Biochemist: The target is a carbohydrate binding X2 domain-containing protein from Bacillota: MRINKKILLTVSPETATFDLNTDGDSYADVVLTVAVSNGTVTIGDIYNGETKLTKVAHYTETGGKVTLLKAYLETLTEADYTIKIETSQGNVTAIVKVVDTTEEV

The starting nanobody, numbered sequentially like the target, is: EVQLVESGGGLVQTGDSLRLSCAASGSTSGIEIMAWFRQAPGKQRELVARVSIRGTTDYADFAKVRFTISRDTAKQTVYLQMSSLRPEDTAVYYCAVARLDEDYWGQGTQVTVSS

Predicted starting complex, target first:
């Protein structure tokens, strides 16, 4: 294995689930935590696909903890969404899977 | 275009209470979220609390017990009631709103808590 001086930039979890079922366990804000192996990281712009998200309406951020708001996520259709987080140390991506486990009638 | 005007900051003593106000004016239709952020010396700006048009609130961990956010939709005004203030609450407090996928920020109001 090659030893590399590069900073390892990560996001956890790399895949999260939001469930449109308001009675379900995953009808909640989604938290994505950005970390670096050495030094500090500053969060820049965040995107869902090509759509730039805003800090007040779509997410909050404190110390690398990015919280995607339930009020935003519930407006999305069922699909897998690529969330790109730009940082001072490079970009990371996570997948947010929007599902709907609401029972059929 | 939204303009935000904060008021209510100042110098207080440990244990005091303080109410911040922020009035939104201009193109205020479509404001979804009103919020308070703060930035202490040498620290990054951080969320204090937010409230949606439907009244749903969310608080940072440090604020959950001592701070209360509320909004008056008729006045397009958001309030932050701060209780049991401590020196570590010293910061510039910023009003913020989200409207039509854009964030708008106030100029900030200084809150200084002395021992």
């Amino acid at each position: 294995m090659r030893i590399n001086k590069k900073i390892l930039l990560t996001v956890s979890p790399e895949t999260a689930t939001f469930d449109l079922n308001t009675d379900g366990d995953s009808y909640a804000d989604v938290v994505l935590t950005v970390a670096v192996s050495n030094g500090t990281v500053t969060i820049g712009d965040i995107y869902n696909g090509e759509t730039k998200l805003t800090k007040v309406a779509h997410y909050t951020e404190t110390g690398g903890k990015v919280t995607l708001l339930k009020a935003y996520l519930e407006t999305l259709t069922e699909a897998d969404y690529t969330i790109k987080i730009e940082t001072s140390q490079g970009n990371v991506t996570a997948i947010v899977k929007v599902v709907d486990t609401t029972e059929e009638v | 275009e939204v303009q935000l005007v904060e008021s209510g900051g100042g110098l207080v003593q440990t244990g005091d209470s303080l109410r911040l106000s922020c009035a939104a004016s201009g193109s205020t239709s479509g404001i979804e979220i009103m919020a308070w952020f703060r930035q202490a010396p040498g620290k990054q700006r951080e969320l204090v609390a937010r409230v949606s048009i439907r009244g749903t609130t969310d608080y940072a961990d440090f604020a959950k017990v001592r701070f209360t956010i509320s909004r008056d939709t008729a006045k397009q005004t958001v309030y932050l009631q701060m209780s049991s203030l401590r020196p570590e609450d010293t910061a510039v407090y910023y009003c913020a709103v989200a409207r039509l996928d854009e964030d708008y920020w106030g100029q900030g109001t200084q809150v200084t808590v002395s021992s």

All structures and binding effects here come from computational predictions, not experimental measurements.

The first step is Ile33→Pro + Asp103→Ser in the nanobody. What happens?

Structural biologist: It is predicted to bind worse. Originally, Ile33 in CDR1 rests against target Val56, while Asp103 in CDR3 hydrogen-bonds to target Thr54 and the backbone of Lys55 and Val56. The variant has no reliable placement, and this step cannot separate the two mutations.

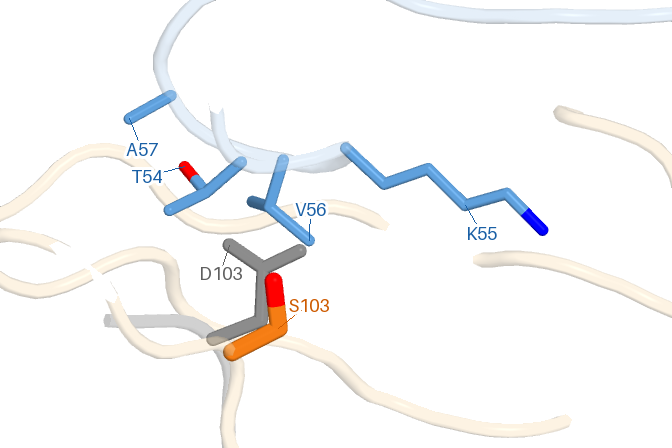
Asp103→Ser overlaid on the earlier pose near target Thr54 to Ala57, with the old side chain gray, the new one orange and the target blue. Each close-up shows one of several predicted models, with close polar atoms joined by dashes; the text counts only contacts that most of the models share.

Biochemist: What about Asp103→Tyr?

Structural biologist: The prediction is worse binding than the start, with no dependable pose. Aspartate's compact carboxylate suits the backbone NH groups of a loop like this one; a bulky, neutral ring probably cannot stand in for it.

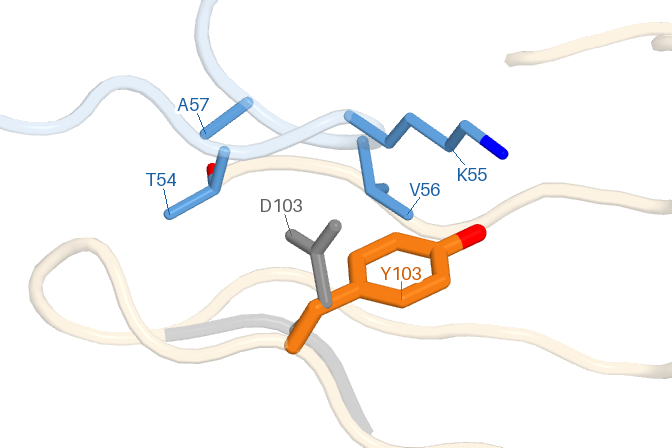
Asp103→Tyr overlaid on the earlier pose near target Thr54 to Ala57.

Biochemist: And Ala98→Tyr, also in CDR3?

Structural biologist: That too is predicted to bind worse. Alanine's methyl group sits against target Val56 and Ala57. With tyrosine the docking becomes uncertain, plausibly because the ring has no room there.

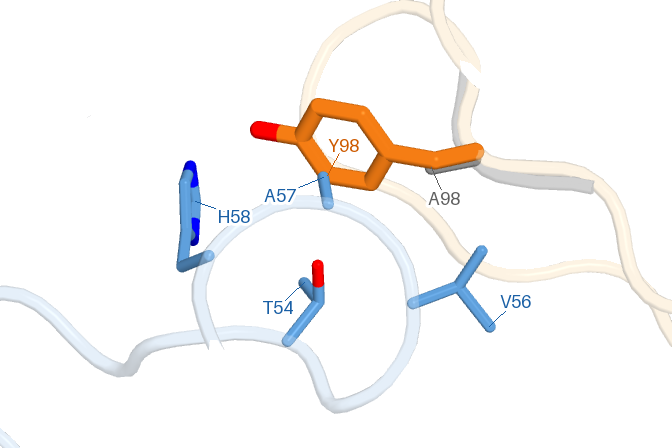
Ala98→Tyr overlaid on the earlier pose near target Val56, Ala57 and His58.

Biochemist: How does Asp101→Leu fare?

Structural biologist: Predicted binding is about unchanged, so the start remains the running best. Asp101 in CDR3 hydrogen-bonds to target His58, whereas leucine only grazes target Lys52. Nanobody Arg50 also leaves target Leu69, but nanobody Asp58 no longer sits near the like-charged target Asp29. Losses and relief may cancel.

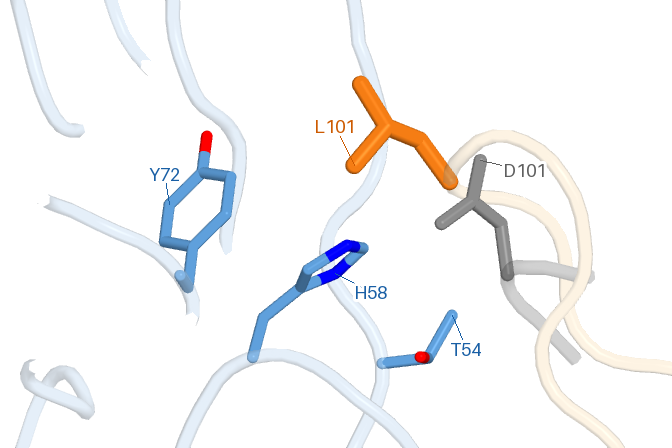
Asp101→Leu beside target Thr54, His58 and Tyr72.

Biochemist: What does Arg50→Trp do in CDR2?

Structural biologist: The nanobody is predicted to bind worse and finds no clear pose. Arg50 lies against target Leu69. Tryptophan is hydrophobic, but it lacks arginine's flexibility and charge, either of which may matter.

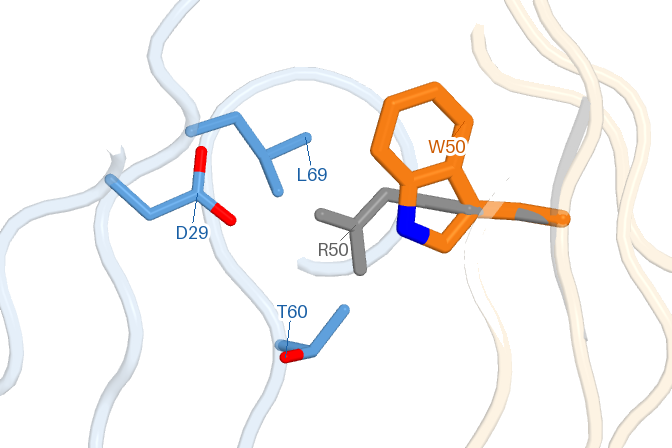
Arg50→Trp overlaid on the earlier pose near target Asp29, Thr60 and Leu69.

Biochemist: And Ile33→Met?

Structural biologist: It is expected to bind about as well as the start and is not kept. Methionine is similarly sized and nonpolar, but the pose is too uncertain to say whether it inherits isoleucine's contact with target Val56.

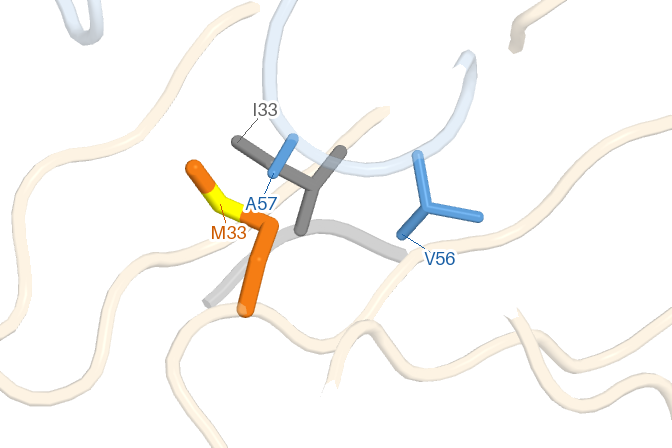
Ile33→Met beside target Val56 and Ala57.

Biochemist: What about Ile33→Lys?

Structural biologist: Here the model predicts worse binding. No trustworthy pose emerges, but putting a charge against the nonpolar target Val56, where isoleucine sits, would probably cost favorable contact with water.

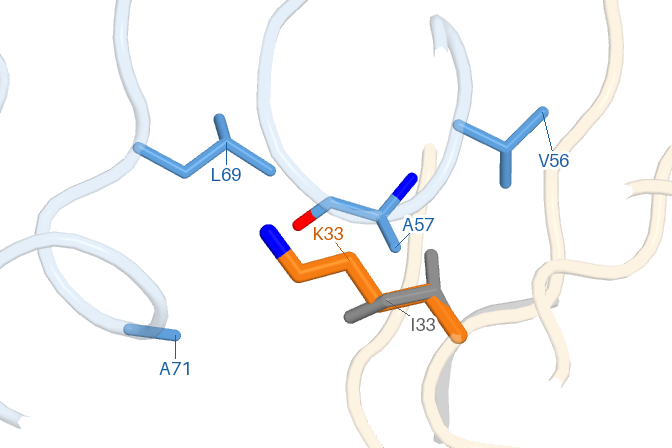
Ile33→Lys overlaid on the earlier pose near target Val56, Ala57 and Leu69.

Biochemist: Next is Asp103→Gln.

Structural biologist: That is predicted to bind worse, and its placement is unresolved. Glutamine can form hydrogen bonds, but it is longer and uncharged, so it may not reproduce aspartate's hold on the target's Thr54 loop.

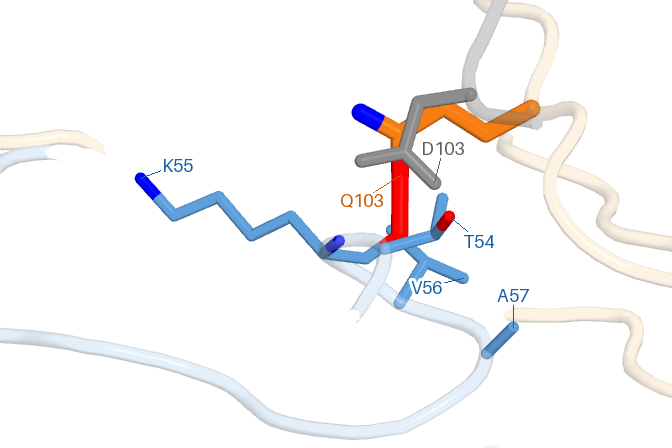
Asp103→Gln beside target Thr54, Lys55 and Val56.

Biochemist: And Asp103→Asn?

Structural biologist: Worse binding is predicted again, without a settled pose. Asparagine nearly matches aspartate's shape but replaces a carboxylate oxygen with an NH2 group. That suggests the target loop prefers a charged hydrogen-bond acceptor.

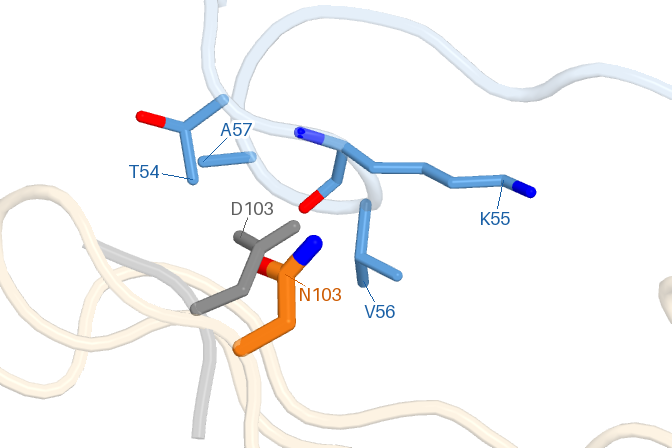
Asp103→Asn beside target Thr54, Lys55 and Val56.

Biochemist: What comes of Val97→Ile + Ala98→Ile?

Structural biologist: The pair is predicted to bind worse. In the starting CDR3, Val97 only brushes target Val56, while Ala98 fits against Val56 and Ala57. The variant cannot be placed reliably. Crowding at 98 would agree with the tyrosine result, though either mutation could be responsible.

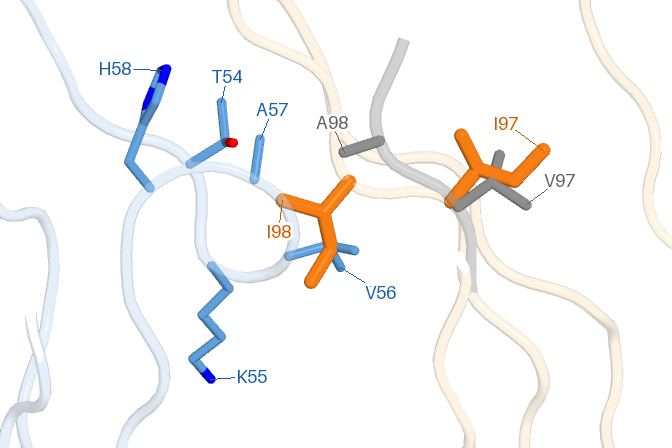
Val97→Ile + Ala98→Ile overlaid on the earlier pose near target Thr54 to His58.

Biochemist: What about Asp103→Ser alone?

Structural biologist: It is predicted to bind worse, with an uncertain pose. Short, neutral serine probably cannot replace aspartate's hydrogen bonds to the target loop. This mutation could therefore account for the first step's result, leaving proline's effect unknown.

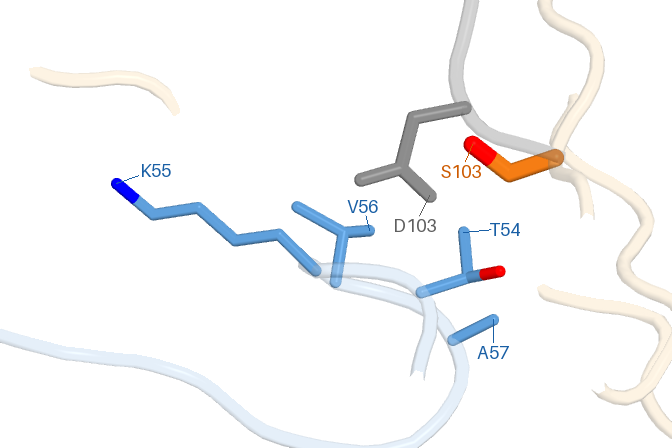
Asp103→Ser beside target Thr54, Lys55 and Val56.

Biochemist: How does Ile33→Ala do?

Structural biologist: This one is predicted to bind better and becomes the running best. Alanine keeps the contact with target Val56 and adds Ala57. Elsewhere, nanobody Glu32 gains a hydrogen bond to target His58, and nanobody Thr56 meets target Ala71. The smaller side chain may let the surfaces settle closer together.

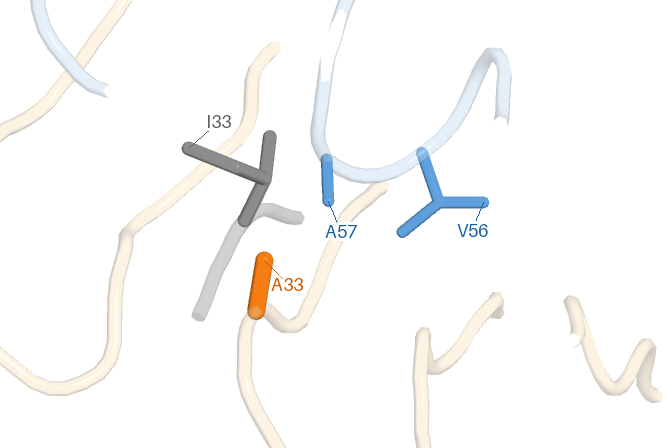
Ile33→Ala beside target Val56 and Ala57.

Biochemist: From there, what about Glu32→Asp + Ala33→Ile?

Structural biologist: Predicted binding is worse than for the running best. Ile33 still touches target Val56 and Ala57, but Asp32 loses glutamate's contacts with Ala57 and His58, perhaps for lack of reach. Nanobody Arg50 also loses a hydrogen bond to the target's Lys55 backbone, and nanobody Thr56 leaves Ala71. Restoring isoleucine may contribute, given the previous step.

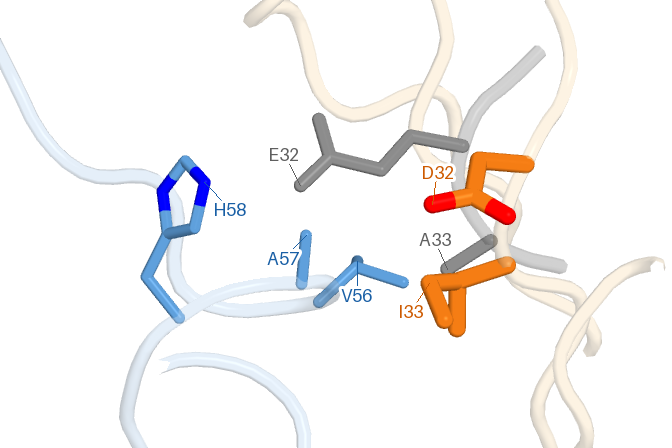
Glu32→Asp + Ala33→Ile beside target Val56, Ala57 and His58.

Biochemist: And Asp101→Tyr?

Structural biologist: The model predicts better binding, so Tyr101 joins Ala33 in the running best. In the Ala33 design, Asp101 only skims the target, whereas tyrosine lies against target Thr51 and His58. Its broad ring seems to cover surface that aspartate and leucine do not, outweighing nanobody Asp103's lost hydrogen bond to the Lys55 backbone.

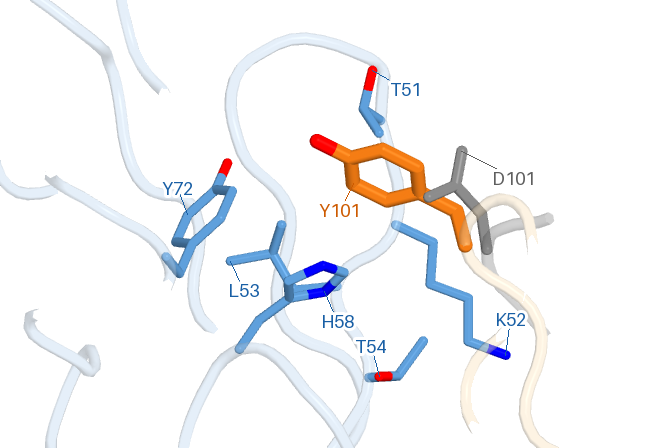
Asp101→Tyr beside target Thr51, His58 and Tyr72.

Biochemist: What follows from Arg54→Asn + Asp103→Met?

Structural biologist: That variant is predicted to bind far worse and has no credible pose. In the running best, Arg54 in CDR2 forms a salt bridge with Glu74 on a target helix, and Asp103 hydrogen-bonds to target Thr54. Both charges disappear together, so their shares of the loss are unknown.

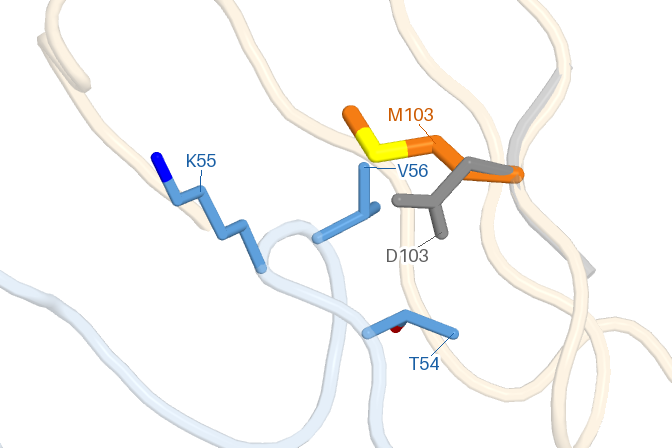
Asp103→Met overlaid on the earlier pose near target Thr54, Lys55 and Val56.

Biochemist: And Arg50→Leu?

Structural biologist: Far worse binding is predicted, and the docking is unclear. By now Arg50 hydrogen-bonds to the backbone of target Lys55 and Val56 while resting on Leu69. Leucine cannot donate those bonds. Together with tryptophan, it suggests that hydrophobic contact is not enough here.

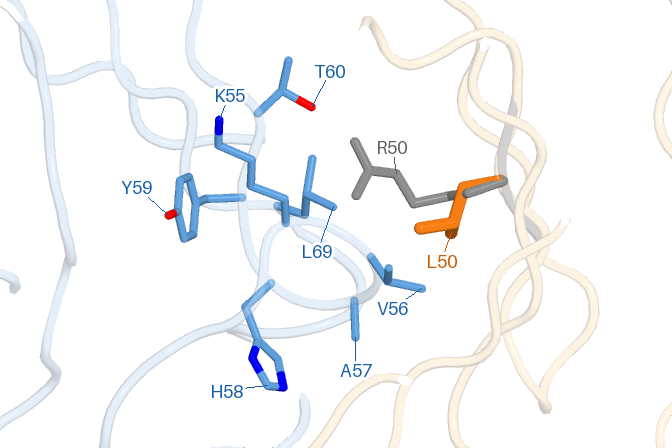
Arg50→Leu overlaid on the earlier pose near target Lys55, Val56, Thr60 and Leu69.

Biochemist: What about Glu32→Phe + Tyr101→Leu?

Structural biologist: Together they are predicted to bind far worse. Glu32 hydrogen-bonds to target His58, and Tyr101 covers His58 and Thr51. Replacing both probably strips that histidine of its partners, but there is no firm pose, and neither mutation can be singled out.

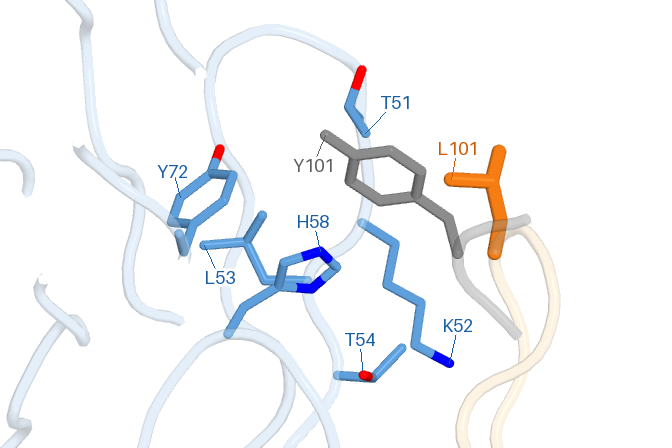
Tyr101→Leu beside target Thr51, His58 and Tyr72.

Biochemist: How does Ser52→His + Asp103→Glu fare?

Structural biologist: It is predicted to bind far better, and both mutations enter the running best. In CDR2, Ser52 hardly reaches target Ala71, while histidine sits against both Ala57 and Ala71. Glu103 stays against target Thr54 and Val56, trading the Thr54 hydrogen bond for one to the Lys55 backbone. Nanobody Tyr101 gains target Leu53, although nanobody Thr56 leaves Ala71. Histidine may fill a gap while glutamate preserves the charge, but neither can be credited alone.

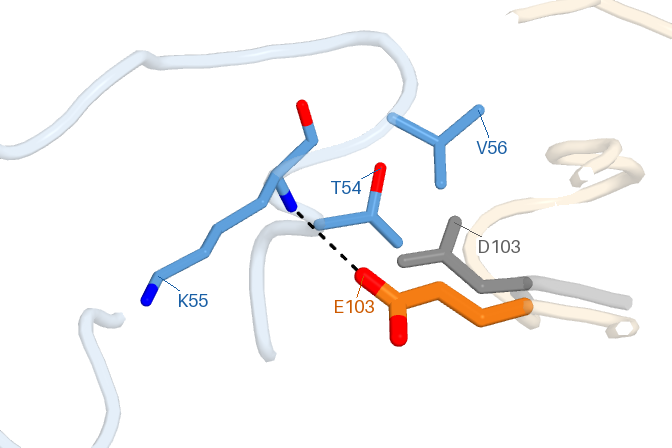
Asp103→Glu beside target Thr54, Lys55 and Val56.

Biochemist: And His52→Arg + Arg54→Lys?

Structural biologist: These are predicted to bind worse, so the running best stands. Arg52 keeps target Ala71 and hydrogen-bonds to the Ala57 backbone, but Lys54, despite its charge, loses the salt bridge to target Glu74. Nanobody Ala96 and Trp105 also leave target Val56. New contacts from nanobody Glu32, Arg50 and Glu103 apparently do not compensate, and either mutation could drive the loss.

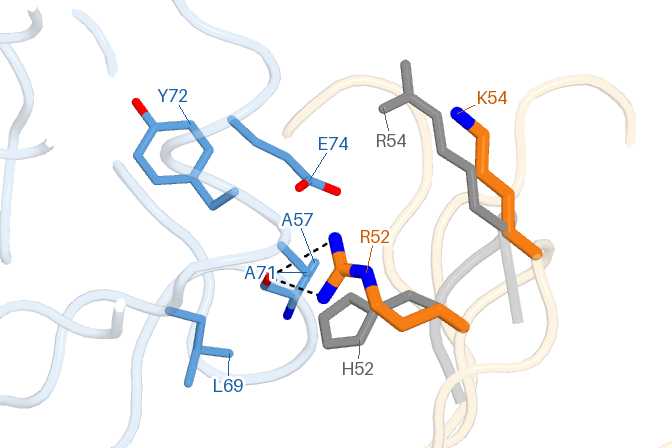
His52→Arg + Arg54→Lys beside target Ala57, Ala71 and Glu74.

Biochemist: Which design is best overall?

Structural biologist: The one carrying Ile33→Ala + Ser52→His + Asp101→Tyr + Asp103→Glu. It is predicted to bind far better than the start, with moderate confidence in its interface. Its sequence is: EVQLVESGGGLVQTGDSLRLSCAASGSTSGIEAMAWFRQAPGKQRELVARVHIRGTTDYADFAKVRFTISRDTAKQTVYLQMSSLRPEDTAVYYCAVARLYEEYWGQGTQVTVSS

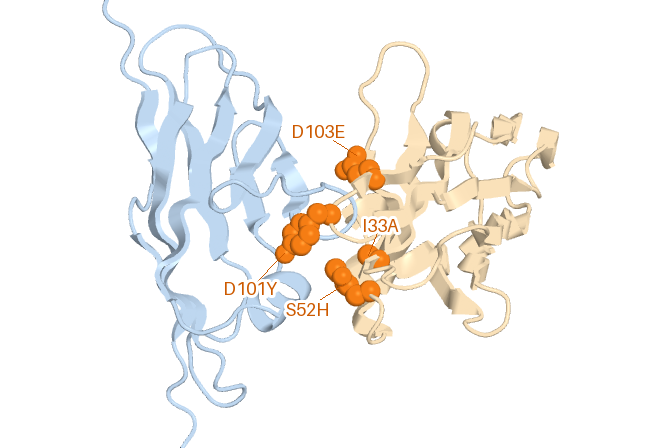
The whole final complex, with the target pale blue, the nanobody pale orange and the mutated side chains as orange spheres.

Biochemist: So what does this target want from a binder?

Structural biologist: The predictions favor a close fit around the target loop from Thr51 to His58. Target Val56 and Ala57 suit small nonpolar partners, namely nanobody Ala33, Ala96 and Ala98, with framework Phe37 and Trp105 also covering Val56.

The loop's backbone appears to want charged hydrogen-bond partners: arginine at nanobody position 50, which also reaches target Thr60 and Leu69, and a carboxylate at 103. Around the edges, the models favor nanobody Tyr101 across target Thr51, Leu53, His58 and Tyr72. They also support Glu32 beside target His58, His52 against Ala57 and Ala71, and Arg54 paired with Glu74, although those three positions change only in paired mutations.

The predictions argue against neutral residues at nanobody position 103, hydrophobic replacements at 50, bulk at 98 and lysine at 33.